The binder covered a largely helical surface of probable neutral protease 2 homolog ARB_03949 from Arthroderma benhamiae. There, a hydrophobic stretch at the target's C-terminus lay between a more polar helix and a loop bearing a leucine and a lysine.

Target sequence: TKIVGGSCNQNTLRATQNALGNSARLAQAASRAASQNAAKFQEYFRTNDANAKQRVIARLNSVARESSSANGGSTTYYCSDTMGGCKPRVLAYTLPSRNLVVNCPIYYNLPPLTKQCHAQDQATTTLHEFTHNPAVASPHCQDYAYGYQQCISLPAAKAVQNADNYALFANGMFYSLFTIIF

Starting minibinder, 89 residues: EERDSGALLPPEAVQARVAEIREADRRGTDYSAESVERFLRRLVNQGDFQAIAEVLIAVKRRQRRRGESREEADREVEALLMYLMNNPQ

Backbone model:
């Protein structure tokens, strides 16, 4: 992922770099969990079909590779909205045809990485956006639903193609780490 | 200067090191806090949440045996995990 330095100040650059690192680690952990935890996979993706599982694992592995590829990969990442696509409640957006991700102003109000289940943070927002980039996740994900309740109500075919299901799964696996330790 | 290559630890190496840490904790044998932190950093970087949990549970038990309260041990272990997640190498 190539960050456009001119779109960043010191604080937004640091936040974006940290989110790329955490997004990569969360995607990798989620990929491991998809292969190892059938109950949690079923909860978030609404199936344990082997083909669906392989697709989810492959996407999470690709997100991890892209998010960890400093100054490389296929994605151009803007810290600020130079393209004018941000709307008042939008955290970030992707232009799939241009392999481009943009953080909106309210992205920086999120915590870097949250301990709360079903909650948003900078890391899982960046992970969510990478599933929309067809150079990273093919076919790329859609936005059929947002938030835990709506996402787990999707039929499996849509859940596997829904960006927020990936973000919620990654968040859920990090939350589970805390419940195991504490 | 020299840094870890960033290469993934194979599952067998992870399990062997986890077993060593758990055994040292069980026996009360000292192990380097710095060595355990380096291992946790590698586990964080490769997203091995199961191994992280096993190591941190052992660390927490050791701190309890050394006289820390449950709350103190929990706070220290949580702070370490969050630090590593936000400061990978």
């Amino acid at each position: 992922t190539k960050i456009v330095g001119g779109s960043c100040n010191q604080n937004t650059l640091r936040a974006t770099q940290n989110a790329l690192g955490n997004s990569a680690r969360l995607a990798q952990a989620a990929s491991r969990a998809a292969s190892q935890n059938a109950a949690k996979f079923q909860e978030y993706f609404r199936t344990n079909d082997a083909n669906a599982k392989q697709r989810v694992i492959a996407r999470l592995n690709s997100v991890a590779r892209e998010s960890s590829s400093a100054n490389g990969g296929s994605t151009t990442y803007y810290c600020s909205d130079t393209m004018g696509g941000c709307k008042p409640r939008v955290l970030a957006y992707t232009l799939p045809s241009r392999n481009l991700v943009v953080n909106c102003p309210i992205y920086y109000n999120l915590p870097p990485l949250t301990k709360q289940c079903h909650a948003q943070d900078q890391a899982t927002t960046t992970l969510h956006e990478f599933t929309h980039n067809p150079a990273v996740a093919s076919p790329h994900c859609q936005d059929y639903a947002y938030g835990y309740q709506q996402c787990i109500s999707l039929p499996a075919a849509k859940a596997v193609q829904n960006a927020d299901n990936y973000a919620l799964f990654a968040n859920g696996m990090f939350y589970s780490l805390f419940t195991i330790i504490f | 200067e020299e840094r870890d290559s960033g290469a993934l630890l194979p599952p067998e190496a992870v399990q062997a090191r986890v077993a060593e840490i758990r055994e040292a904790d069980r026996r009360g044998t000292d192990y380097s806090a710095e060595s355990v932190e380096r291992f946790l950093r590698r586990l964080v970087n490769q997203g091995d949440f199961q191994a992280i949990a096993e190591v941190l549970i052992a660390v927490k038990r050791r701190q309890r045996r050394r006289g820390e309260s449950r709350e103190e041990a929990d706070r220290e272990v949580e702070a370490l995990l969050m630090y590593l997640m936000n400061n990978p190498q």

Every structure and binding outcome described here was computed, and none was measured.

The binder engaged mainly through its third and fourth helices. Its F49 rested against target A29, M173, F174 and L177, while its L81, M82 and M85 together covered target L113, F174, L177 and F178. Binder E78 formed a salt bridge with target K115. Each step made one or more replacements in the best design so far, called the incumbent, and was judged against it.

Step 1, A53M, was predicted to be harmful. On helix 3, methionine touched target I180 just as alanine had. Contacts appeared elsewhere with target R32 and K115, but binder I52 and L81 both lost target L177, and a hydrogen bond to target N18 disappeared. The longer side chain may have disturbed nearby packing without finding a new partner. Alanine stayed.

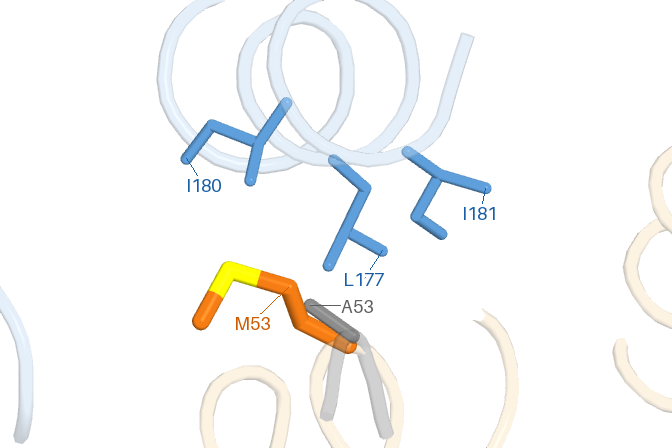
A53M is shown with target L177, I180 and I181, with the old side chain in gray, the new one in orange and the target residues in blue. Throughout, dashed lines are the polar contacts of just the one model drawn; the discussion ignores those that don't recur across predictions.

Step 2, Y31F+G47A, was computed to be favorable. Binder loop residue 31 had no lasting contact with the target in either form. In the loop before helix 3, glycine 47 had only grazed the polar helix, whereas alanine packed against target R25 and Q28 and made a backbone hydrogen bond to target R32. The backbone of binder M85 also gained a hydrogen bond to target N22. A methyl group can fill a small gap and restrain a flexible loop, making G47A the likelier contributor, although it was not tested alone. Both replacements entered the incumbent.

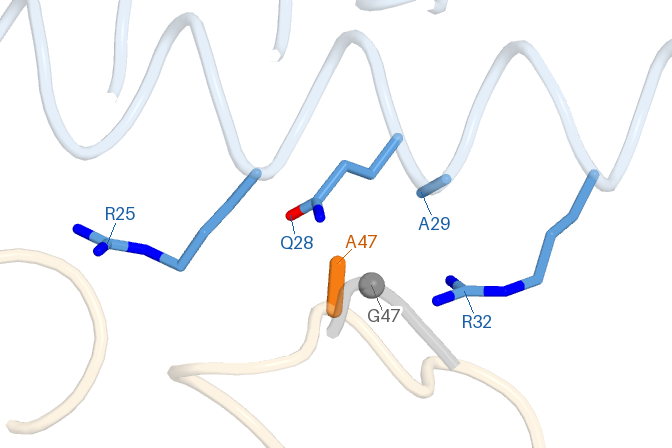
G47A is shown beside target R25, Q28, A29 and R32.

For step 3, S35I+V36A+L56A, the predicted effect was neutral. Positions 35 and 36, on binder helix 2, stayed clear of the target. On helix 3, the smaller alanine 56 still reached target I181, and its neighbor I57 now met target I180 and I181. Meanwhile, helix 4 lost contacts with target L177, L113 and N22, so gains and losses may have canceled. The incumbent was retained.

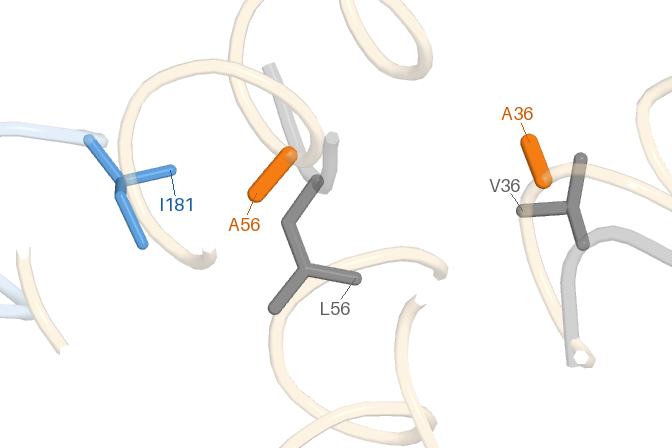
L56A and V36A are shown with target I181.

Step 4, S32D+E54K+L56A, was predicted to be slightly advantageous. Neither binder loop position 32 nor helix 3 position 54 engaged the target. Alanine 56 again kept the contact with target I181, and the same helix 4 contacts were lost. This time binder Q50 gained a hydrogen bond to target Q36, while binder I57 and K60 settled against target I181 and F182, respectively. Since L56A had also appeared in a neutral combination, the small gain could not be assigned to it alone. All three replacements were carried forward.

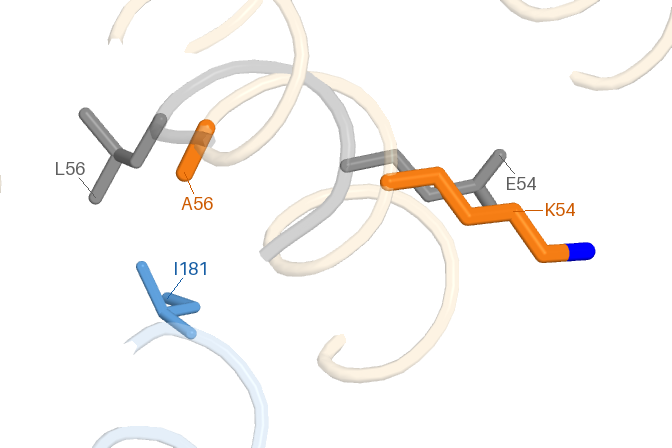
L56A and E54K are shown with target I181.

In step 5, E78Y was computed to be unfavorable. On helix 4, tyrosine lay against target K115, F178 and F182, as glutamate had, but the salt bridge to K115 was gone. Binder L81 and M82 also lost their contacts with target F178 and F174, respectively. An aromatic ring might seem a natural match for two phenylalanines, yet it apparently could not make up for the lost charge pair and the altered packing. Glutamate was kept.

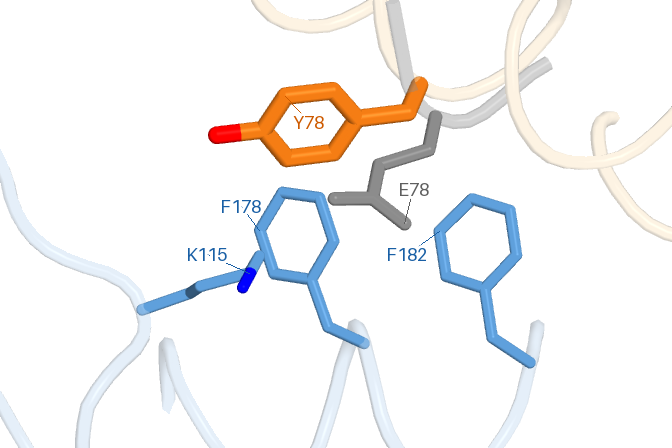
E78Y is shown with target K115, F178 and F182.

Step 6 introduced I57L, which was predicted to be damaging. Either isomer touched target I181 from helix 3. Elsewhere, contacts with target Q28 and I180 appeared, while binder E78 lost target F178. Moving the branch point of a side chain can change its fit, but these contacts did not clearly explain the result. Isoleucine remained.

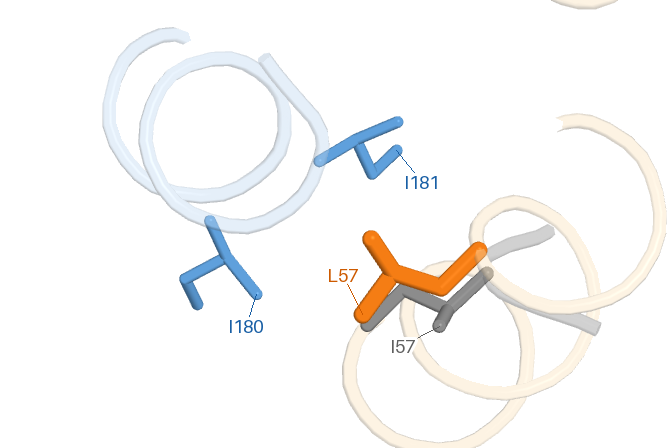
I57L is shown beside target I180 and I181.

Step 7, V77Y, was predicted to be tolerated, without a gain. On helix 4, valine had packed against target F182, whereas tyrosine formed a hydrogen bond to the backbone of target L177. Helix 3 picked up contacts with target L26 and I180 but lost both its packing and its hydrogen bond with target I181. This looked like an even trade, and the incumbent stood.

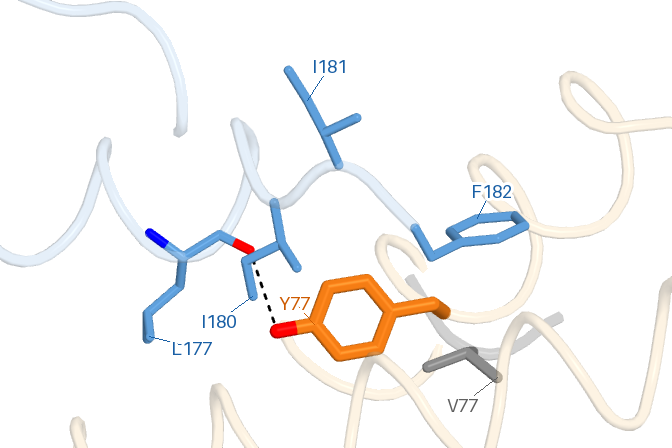
V77Y is shown with target L177, I180, I181 and F182.

The combination in step 8, K60N+N86H+P88K, was predicted to be harmful. On helix 3, the short asparagine 60 lost the lysine's hydrogen bond to the backbone of target I181 and only brushed target F182. Histidine 86, on helix 4, packed against target L113, where asparagine had made only glancing contact. In the following loop, proline 88 had rested on target R25, and lysine instead brought a positive charge near that arginine. The lost hydrogen bond and the charge repulsion were both plausible causes, but this step could not separate them. None of the replacements was kept.

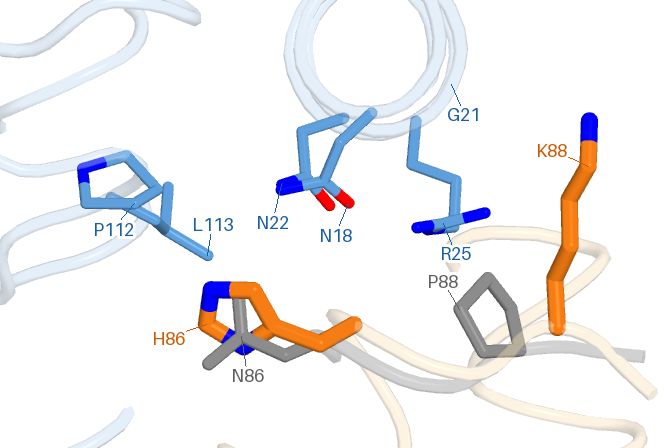
N86H and P88K are shown with target N18, G21, N22, R25, P112 and L113.

Step 9, F49N+M85L, was computed to be strongly unfavorable. From helix 3, phenylalanine 49 had spanned target A29, M173, F174 and L177, whereas asparagine reached only L177. On helix 4, leucine 85 kept target L113 and F174 and added F178, but the backbone hydrogen bond to target R25 was lost. Putting a small polar amide in place of a ring on this hydrophobic patch probably did much of the damage, though neither replacement was isolated. Both were discarded.

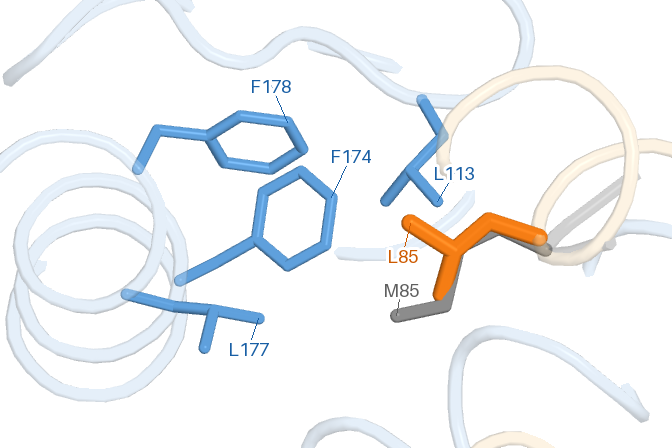
M85L is shown with target L113, F174, L177 and F178.

In step 10, N45Q+P88K was predicted to be damaging. Position 45, on binder helix 2, only skimmed the target before and after. Lysine 88 gained hydrogen bonds to target N18 and packed against target N18, G21 and R25, yet its charge again sat near that of R25. Binder M85 also lost target L113. Both designs containing P88K had fared worse, which was consistent with repulsion outweighing any added contacts, although each carried other replacements too. The incumbent was unchanged.

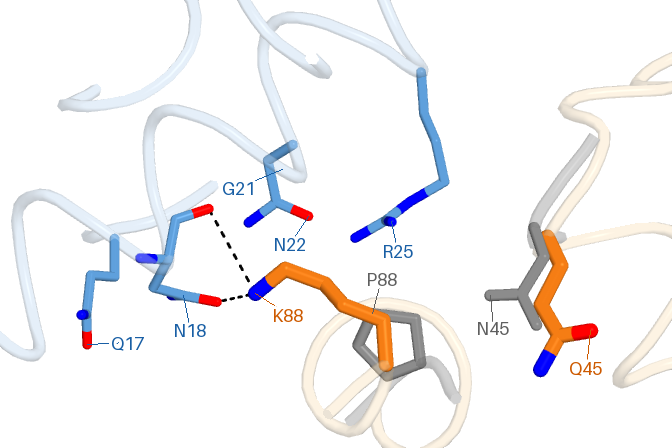
P88K and N45Q are shown with target Q17, N18, G21, N22 and R25.

Step 11, M85F, was predicted to be helpful. Phenylalanine preserved this helix 4 position's backbone hydrogen bond to target R25 and its packing against target L113 and F174, and it also reached target L177. No other contacts changed. The broad, rigid ring probably filled the hydrophobic patch better than flexible methionine had. Because it was made alone, this replacement could be credited with the gain, and it joined the incumbent.

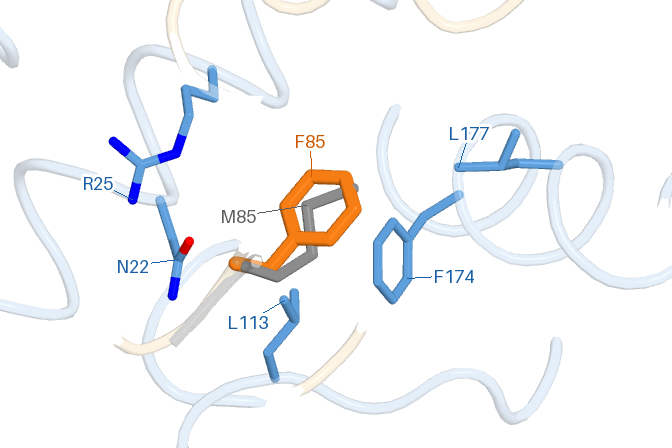
M85F is shown with target N22, R25, L113, F174 and L177.

Step 12, A13E+R70K, was predicted to be harmless but no better. Position 13, on binder helix 1, remained out of contact. On helix 4, lysine 70 merely grazed target F182, where arginine had had no stable partner. Neither replacement was adopted.

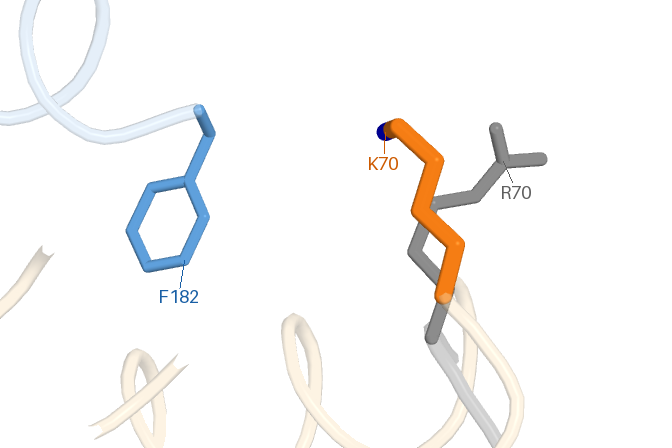
R70K is shown with target F182.

The pair in step 13, R42A+R61N, was computed to be neutral. These positions, on binder helices 2 and 3, made no lasting contact with the target before or after. Binder P88 lost its packing against target R25 at no evident cost. Both arginines stayed in the incumbent.

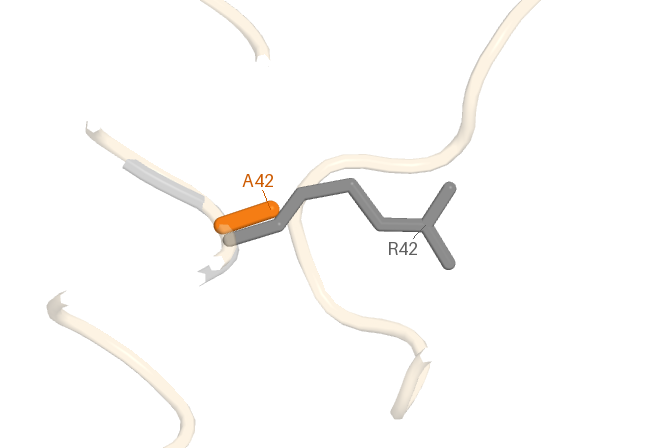
R42A is shown, with no target residue near enough to be drawn.

Step 14, R27K+A33L+Q63L, was predicted to be tolerated, with no advantage. The three positions, on binder helices 1, 2 and 3, lay outside the interface, and no contacts changed, which probably explained the lack of effect. They were not carried forward.

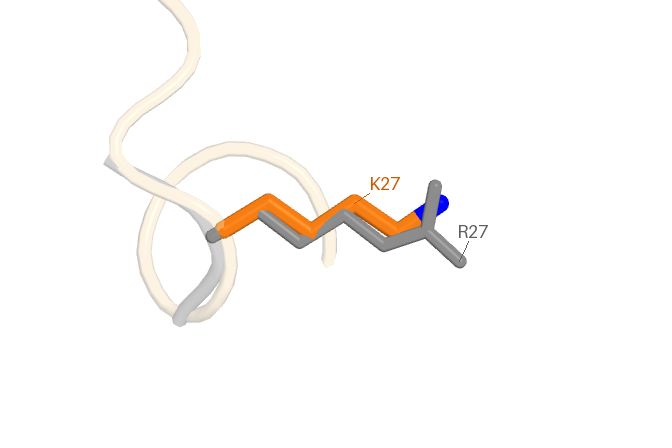
R27K is shown, with no target residue near enough to be drawn.

The best design overall was the incumbent from step 11, carrying Y31F+S32D+G47A+E54K+L56A+M85F. It was computed to be far more favorable than the starting design, and its interface was predicted with confidence.

Final sequence: EERDSGALLPPEAVQARVAEIREADRRGTDFDAESVERFLRRLVNQADFQAIAKVAIAVKRRQRRRGESREEADREVEALLMYLFNNPQ

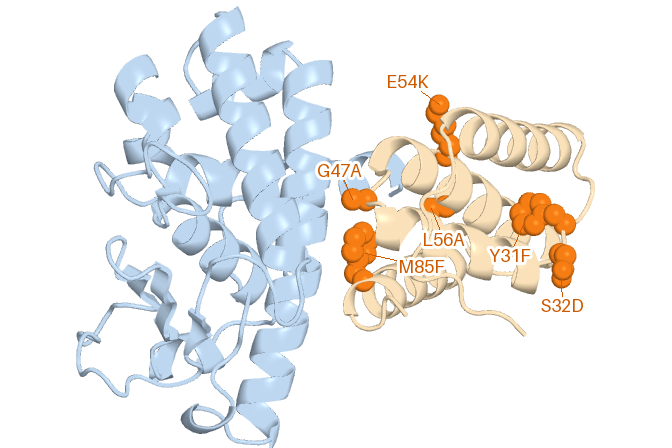
The whole final complex is shown with the target in pale blue, the binder in pale orange and the side chains that differ from the start as orange spheres.

Against this target, the predictions favored aromatic rings at binder positions 49 and 85, both resting on target F174 and L177, with hydrophobic support from binder I52, L81 and M82. Near the target's C-terminus, they favored a small alanine at binder position 53 and isoleucine at 57, while alanine sufficed at 56 and either valine or tyrosine served at 77. Around this core, they favored an acidic side chain at 78 to pair with target K115. On less direct evidence, they also favored alanine at 47 against the polar helix and a long hydrogen bond donor at 60 to reach the backbone of target I181.

The predictions argued against methionine at 53, leucine at 57 and tyrosine at 78, and probably against a small polar residue at 49 or a positive charge at 88 beside target R25. Steps confined to positions outside the interface made little predicted difference.